# A nanobody against a putative Fis-like DNA-binding protein

The target was a putative Fis-like DNA-binding protein from Gammaproteobacteria: MTLDASHHQGILDHYVAHEAGREPLRDCVREAVEHYFAQMSDHDISGLYQMVISETEQPLLETVMLQTRGNQSKAAQILGISRSTLRKKLAQYDLD

The starting binder was a nanobody (VHH): EVQLVESGGGLVQAGGSLRLSCVASGITSSKIILAWYRQPPGNERDWVATIIRGLSRYADSVKGRFTVSRDNAKNTLYLQMNSLEPEDTATYYCWDAWHEIWGQGTLVTVSS

Co-folded model of the target and the binder:
Amino acid sequence: MTLDASHHQGILDHYVAHEAGREPLRDCVREAVEHYFAQMSDHDISGLYQMVISETEQPLLETVMLQTRGNQSKAAQILGISRSTLRKKLAQYDLD
Amino acid sequence: EVQLVESGGGLVQAGGSLRLSCVASGITSSKIILAWYRQPPGNERDWVATIIRGLSRYADSVKGRFTVSRDNAKNTLYLQMNSLEPEDTATYYCWDAWHEIWGQGTLVTVSS
Repeated sequence: MTLDASHHQGILDHYVAHEAGREPLRDCVREAVEHYFAQMSDHDISGLYQMVISETEQPLLETVMLQTRGNQSKAAQILGISRSTLRKKLAQYDLD
Repeated sequence: EVQLVESGGGLVQAGGSLRLSCVASGITSSKIILAWYRQPPGNERDWVATIIRGLSRYADSVKGRFTVSRDNAKNTLYLQMNSLEPEDTATYYCWDAWHEIWGQGTLVTVSS
């Protein structure tokens, strides 16, 4: 479907247009990691876990804090974590 | 001790523009999550905009007319208000989400 976006037909174009820029999170992560490996040569790879976690967690925190207008208690509730845990994570990403 | 001081309020005619400033004074920190609220005369305080780094959101009533921004070097939050309407008349407050503190406010009066 991705290569056929110029062929405007039926349910596939609807799916691509409706899902444009919105894939399931697990697929986005898989694609990013696969792309990362495809660009690596003989160089050593290290730190991938922390890189992926922080690249995912930081925008999650930013977006929820933005949605709650900076309300920490409501953001923690939405995230399903304690307010003290949220504050620790915010400080970790320099969002304190 | 962290304090927020708003400035830039005043009298402006409808259709005009005004830029508010909020200076965070305090030796120890930059403020990353900041917001503007406003309180129209005789009414409750309403949310206007929130900024986190370079990301921002706005109340529907001000989208396209107001822009929030900040200068981290000066610890200053700005609110650029364009195409002002009489309904924008209010005391404007900045808010620090981490410390949960308000500034003292700056009055904006928009005349018809």

Residues are numbered sequentially along each chain, not by an antibody scheme. All structures and binding outcomes were predicted in silico, not measured.

The site on the target comprised a helical face bearing Glu62, Met65, Leu66 and Gln67, a loop through Arg69 and Gly70, further helical surface at Gln72, Arg83, Arg87 and Leu90, and the tail of Asp94, Leu95 and Asp96. In the starting model, the binder's CDR2 covered the first face, framework Trp47 leaned on the loop, CDR3 reached the other helical surface, and CDR1 lay beside the tail. Each mutant was made from the incumbent, the best design up to that point.

## CDR2 and its neighbours on the helices

The R57F mutant was predicted to be highly detrimental to binding. Binder Arg57 had rested against target Leu66 and hydrogen-bonded to target Gln67. A phenyl ring could cover a leucine but has no hydrogen-bond donor, so the polar tip probably mattered. The mutant could not be placed reliably, and the starting design remained the incumbent.

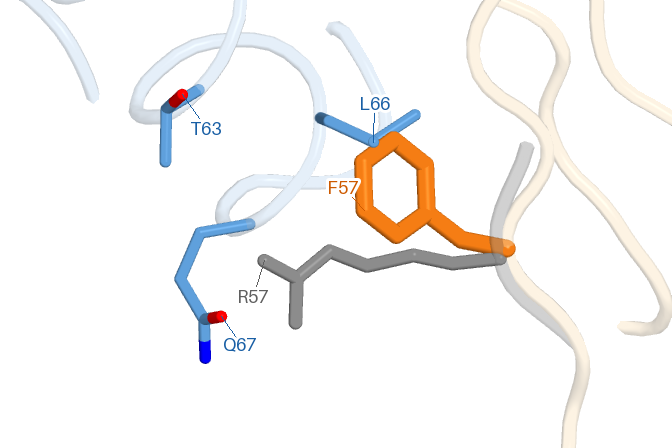
R57F is laid onto the earlier pose, with the old side chain in gray, the new one in orange, and target Thr63, Leu66 and Gln67 in blue. These views use one predicted model apiece and draw its polar contacts as dashes; the text counts only contacts that most of the models share.

Following I52T and E100T, the modelled complex was far less stable. Binder Ile52 had nestled among target Glu62, Met65 and Leu66, while Glu100 in CDR3 formed a salt bridge with target Arg83. Threonine offered less hydrophobic surface at one position and no charge at the other. Either loss could have been responsible, and no dependable structure emerged.

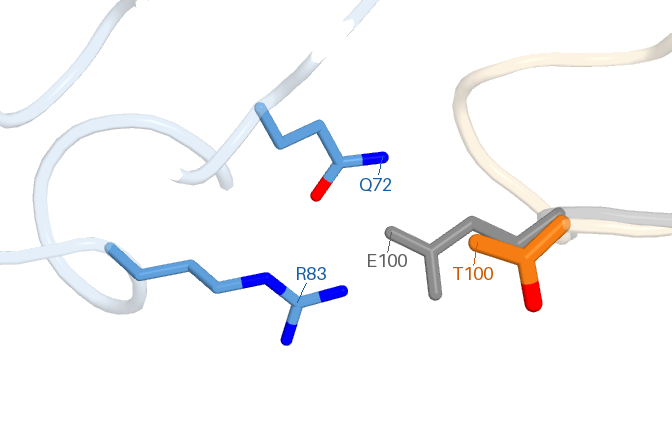
E100T is superposed on the earlier pose beside target Gln72 and Arg83.

With I33T and S56L, the binder was expected to bind less tightly. Ile33 in CDR1 had lain against target Met65, whereas Ser56 in CDR2 only grazed target Leu66. Putting a hydroxyl against methionine was a plausible cost, but the mutant's placement was uncertain and the new leucine may have contributed.

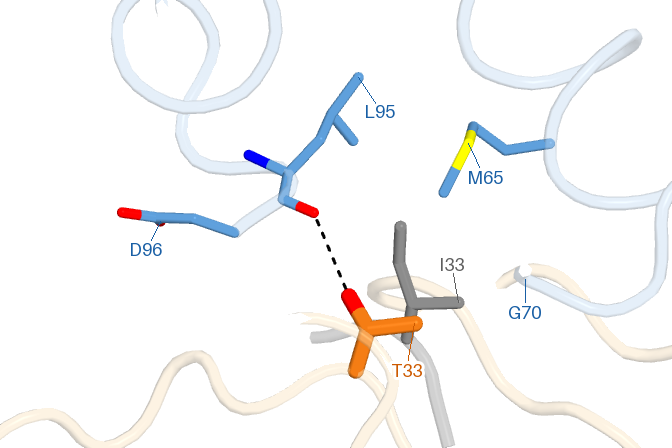
I33T is shown with target Met65, Gly70, Leu95 and Asp96.

The interaction made by the R53P and S56N mutant lost much of its predicted strength against the incumbent. Binder Arg53 had paired with target Glu62 and hydrogen-bonded to the backbone of target Tyr93. A proline side chain can do neither, and it may also have distorted CDR2. The model settled on no clear arrangement, and the effect of asparagine at the marginal position 56 could not be separated out.

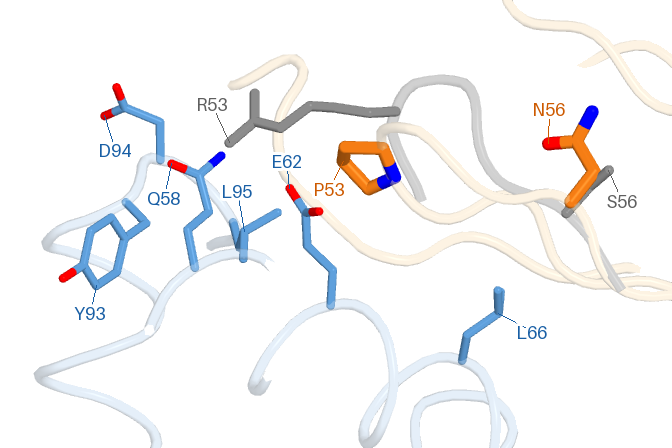
R53P and S56N are overlaid on the earlier pose near target Glu62, Leu66 and Tyr93.

I52V with A97L left the binder's computed hold on the target much looser. Valine trimmed a carbon from the binder side chain facing target Glu62, Met65 and Leu66. In CDR3, Ala97 had sat against target Gly70 with its backbone bonded to target Gln72, an approach perhaps too close for leucine. Without a trustworthy pose, both lost packing and crowding remained possible.

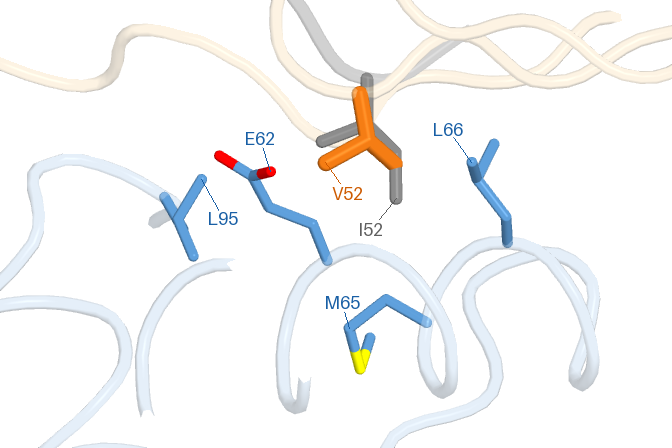
I52V appears among target Glu62, Met65, Leu66 and Leu95.

For I32M with I52R, the computed verdict was strongly unfavorable. Ile32 in CDR1 had contacted target Leu95, and methionine at least preserved its hydrophobic character. Arginine at binder position 52 might have reached target Glu62, but it also brought a long, charged group to target Met65 and Leu66. That seemed the likelier problem, although no credible complex was available to confirm it.

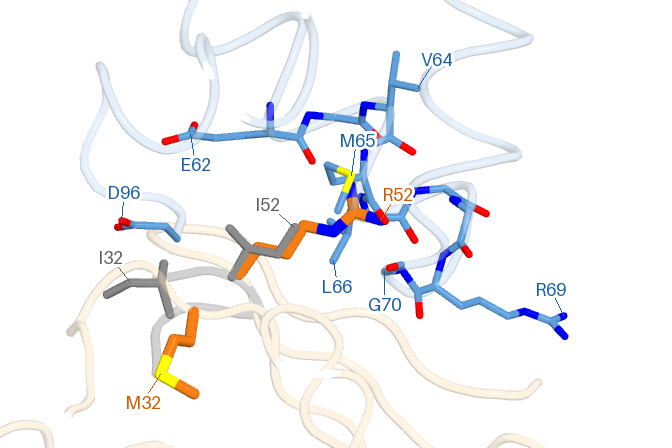
I52R and I32M are laid onto the earlier pose, with target Glu62 through Gly70 and Asp96 drawn.

## CDR1 and CDR3 around the target's tail

Following S30K and W98Y, the complex was predicted to be more stable, and this mutant became the incumbent. Binder Ser30 had made no lasting contact, whereas Lys30 lay along target Asp94 and formed a salt bridge with it, a natural match for an acidic tail. In CDR3, Tyr98 did what tryptophan had done, making backbone hydrogen bonds to target Gln72 and Arg87 and packing against target Arg87, Leu90 and Asp96.

Nearby, binder Ile32 gained a main-chain hydrogen bond with target Asp96, and binder Ile33 now reached target Leu95. The new contacts clustered in CDR1, but the two substitutions came together, so neither could be credited alone.

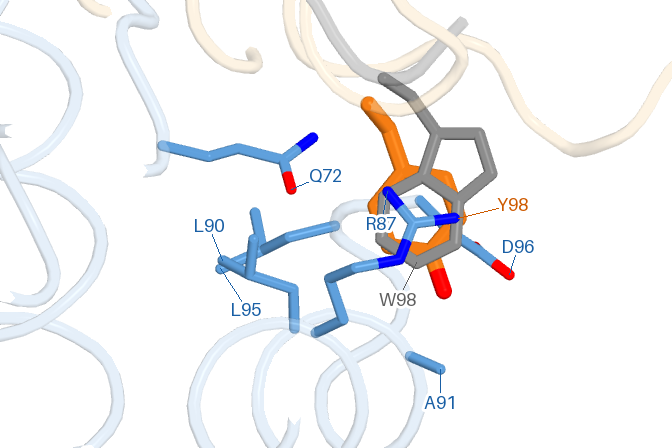
W98Y is shown with target Gln72, Arg87, Leu90 and Asp96.

With I32T and Y98E, the binder was expected to bind far less tightly. Binder Ile32 had touched target Leu95 and bonded through its backbone to target Asp96, and threonine made that position more polar. Glutamate removed the ring from binder position 98 and put a negative charge near target Asp96. Repulsion and lost packing may have outweighed any attraction to target Arg87, though the new geometry was unresolved.

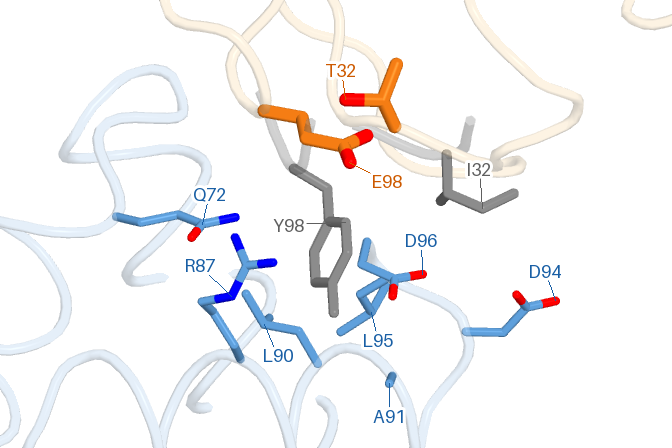
Y98E and I32T are drawn with target Arg87, Leu90, Leu95 and Asp96.

## The CDR2 turn over target Leu66

The R53S and L55F mutant made a weaker predicted interaction than the incumbent. Binder Arg53 had linked three target residues, through the salt bridge to Glu62, the bond to the Tyr93 backbone and contact with Leu95. Serine was uncharged and presumably too short to replace it, while phenylalanine enlarged the binder side chain resting on target Leu66. No reliable pose showed which mattered more.

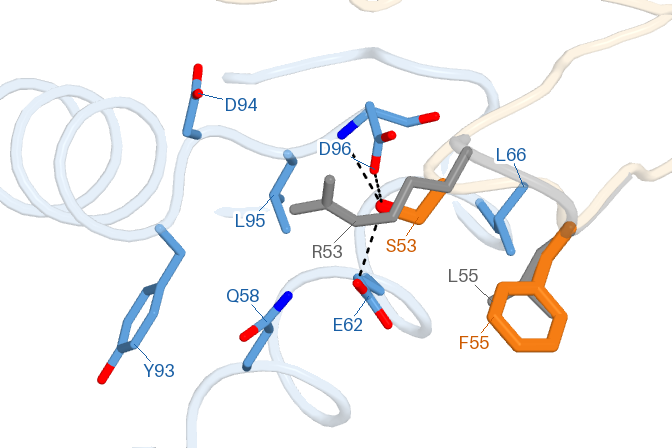
R53S and L55F appear beside target Glu62, Leu66, Tyr93 and Leu95.

L55W alone left the modelled grip on the target much looser. Binder Leu55 had made a simple aliphatic contact with target Leu66, and the tryptophan mutant found no convincing fit. Since both side chains are hydrophobic, size or shape probably counted here.

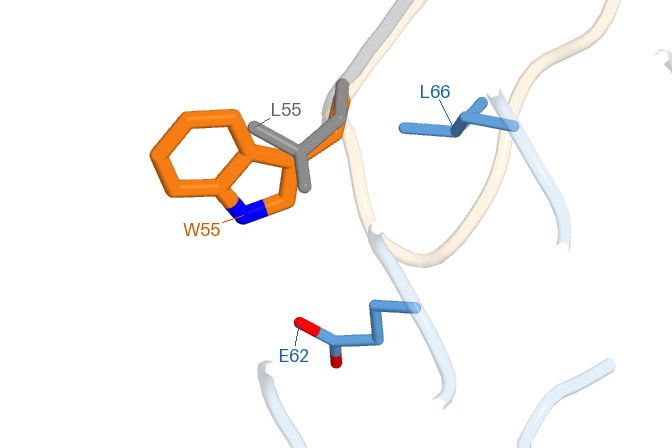
L55W is shown next to target Glu62 and Leu66.

L55M with S56L was computed to be very damaging. Both binder positions bordered target Leu66, with Leu55 packed against it and Ser56 at the fringe. The mutant's contacts could not be established, but the result again suggested that extra hydrophobic surface on this turn was no substitute for the original fit. The incumbent still carried only S30K and W98Y.

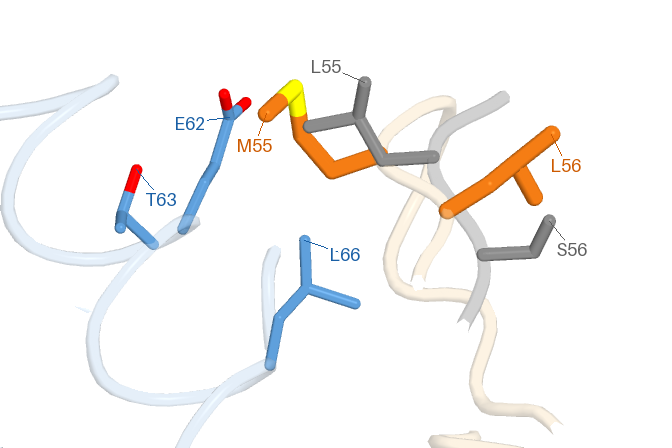
L55M and S56L are drawn with target Glu62, Thr63 and Leu66.

## The CDR1 backbone

After S29G and K31N, the modelled complex was more stable, and both substitutions were carried forward. Binder Ser29 had only brushed target Asp96, but Gly29 made a backbone-to-backbone hydrogen bond with it. Binder Lys31 had bonded to the main chain of that same aspartate, and Asn31 bonded instead to the main chain of target Asp94.

Binder Ile32 shifted its packing from target Leu95 to Asp96, and binder Lys30 lost both its packing and its salt bridge with target Asp94. That ion pair was evidently dispensable in the new arrangement. Glycine's flexibility may have helped the two backbones align, although its contribution was not isolated.

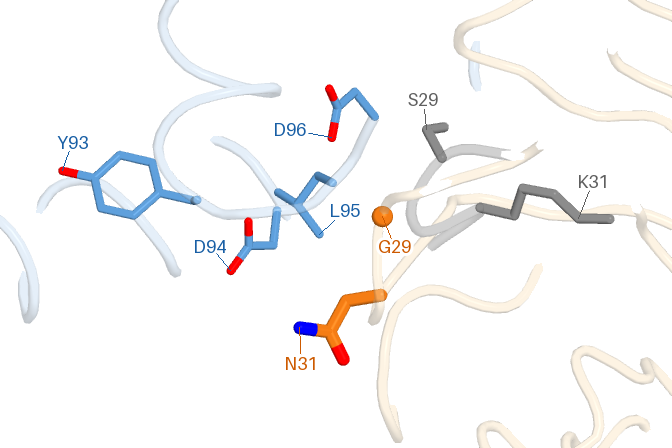
K31N and S29G are shown along target Tyr93 to Asp96, with the old binder laid onto the new pose.

## CDR3 against target Arg87 and Leu90

With Y98N, binding was expected to be much weaker. Binder Tyr98 had spread its ring across target Arg87, Leu90 and Asp96. Asparagine could in principle have kept the backbone bonds to target Gln72 and Arg87, yet the mutant had no well-defined binding mode, which pointed to the importance of the ring's packing.

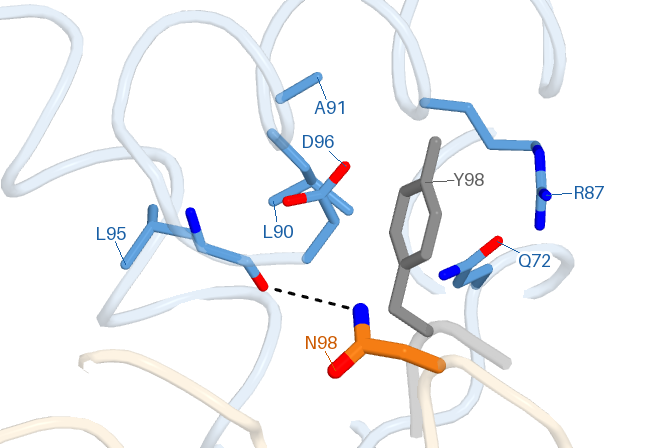
Y98N appears with target Gln72, Arg87, Leu90 and Asp96.

The interaction made by the Y98I mutant fell far below the incumbent's in predicted strength. Binder Ile98 kept the backbone bonds to target Gln72 and Arg87 and touched target Leu95 and Asp96, but no longer packed against target Arg87 or Leu90. In CDR1, Gly29 and Asn31 lost their main-chain bonds to the tail, and Ile32 slipped from target Asp96 back to Leu95.

New bonds from binder Arg53 to the backbone of target Tyr93 and Asp94 did not compensate. A broad aromatic ring apparently spanned this surface as a branched side chain could not, and may also have helped position the tail for CDR1.

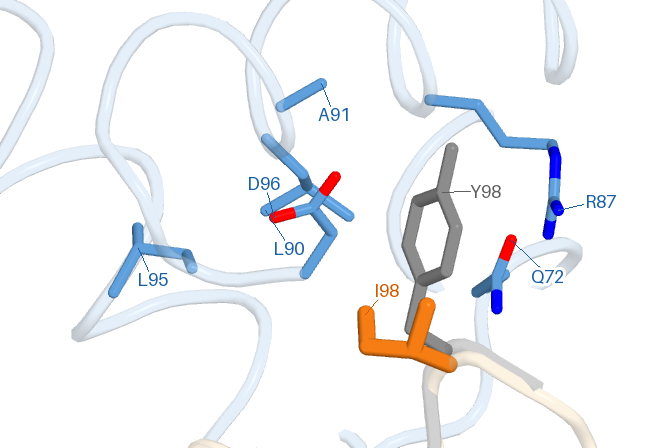
Y98I is shown among target Arg87, Leu90, Leu95 and Asp96.

## The base of CDR2 and outlying positions

I52H with E100Q left the predicted hold far looser than the incumbent's. Histidine put a polar ring where binder Ile52 had fitted against target Glu62, Met65 and Leu66. Glutamine kept the shape of binder Glu100 but lacked the charge that paired with target Arg83. The mutant could not be positioned with confidence, and the two effects remained entangled.

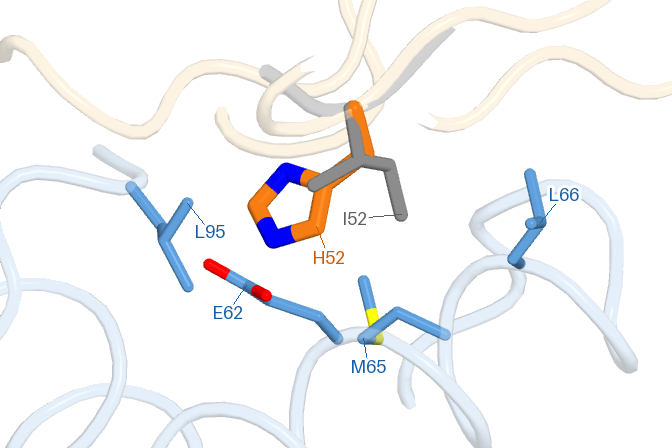
I52H is superposed on the earlier pose near target Glu62, Met65 and Leu66.

For I27L with T50K, the predicted effect was severely detrimental. Ile27 in CDR1 had no persistent contact with the target, while Thr50 in CDR2 sat against target Leu66. A long, charged lysine in that spot was the more obvious suspect, but the pose was uncertain and an indirect effect on the shape of CDR1 could not be excluded.

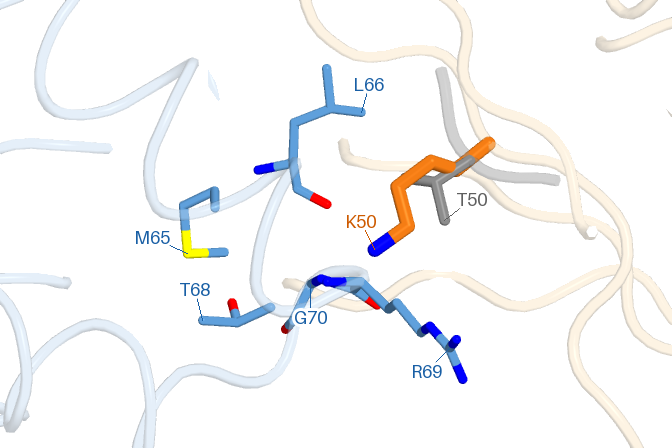
T50K is overlaid on the earlier pose beside target Met65, Leu66 and Arg69.

## CDR1 beside target Asp96

Following I32P, the computed complex was more stable, and the proline was kept. Binder Ile32 had packed against target Asp96, whereas Pro32 only skimmed target Asp94, Leu95 and Asp96. The gains lay elsewhere: binder Gly29 added a backbone hydrogen bond to target Asp96, binder Lys30 settled back against target Asp94, and binder Leu55 regained contact with target Leu66. Proline restricts the backbone, so it may have held CDR1 in a shape suited to the tail.

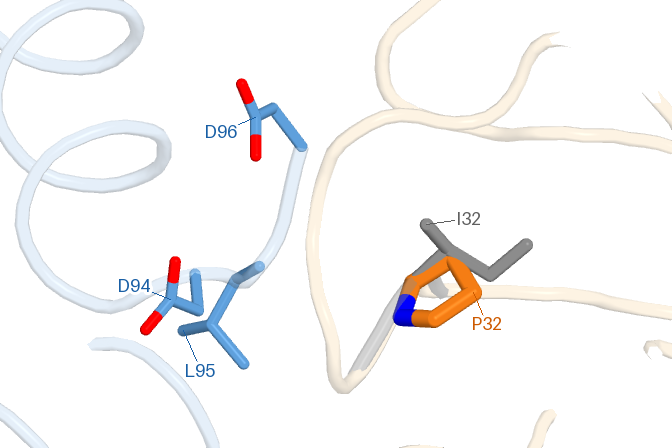
I32P is drawn with target Asp94, Leu95 and Asp96.

## The whole interface

The best design carried S29G, S30K, K31N, I32P and W98Y. It was predicted to bind far better than the starting nanobody, with a confidently modelled interface.

Its sequence was: EVQLVESGGGLVQAGGSLRLSCVASGITGKNPILAWYRQPPGNERDWVATIIRGLSRYADSVKGRFTVSRDNAKNTLYLQMNSLEPEDTATYYCWDAYHEIWGQGTLVTVSS

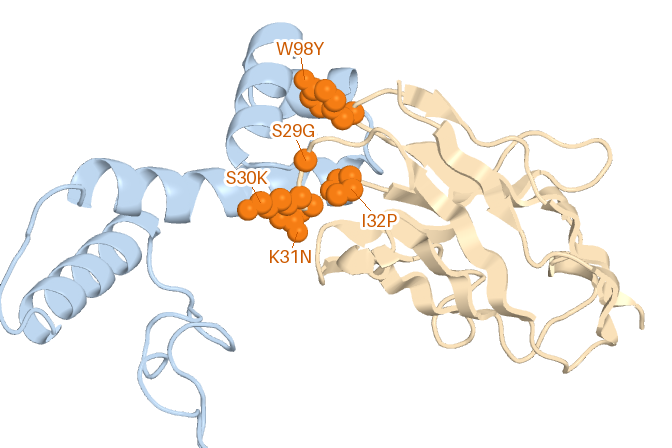
The whole final complex is shown with the target in pale blue, the binder in pale orange, and the side chains that differ from the start as orange spheres.

Along the target's acidic tail, the predictions favored a CDR1 that bound largely through its backbone. Binder Gly29 paired with target Asp96, binder Lys30 and Asn31 paired with target Asp94, and binder Thr28 added a hydrogen bond to target Asp96. Loop shape, with proline at position 32, seemed to matter more than a salt bridge. At binder position 98 they favored an aromatic ring over target Arg87 and Leu90, where asparagine and isoleucine were each very costly.

On the first helical face, the predictions favored the binder's original compact side chains: Ile33 against target Met65, and Thr50, Ile52 and Leu55 around target Leu66. Binder Trp47 covered target Arg69, while binder Trp95 and the small Ala97 met target Gly70. Polar links completed the site, from binder Arg53, Arg57 and Glu100 to target Glu62, Gln67 and Arg83, respectively. Much of this evidence came from paired substitutions, but the predictions argued against removing those charges, giving up the ring at position 98, or adding bulk or charge to the close packing around target Leu66.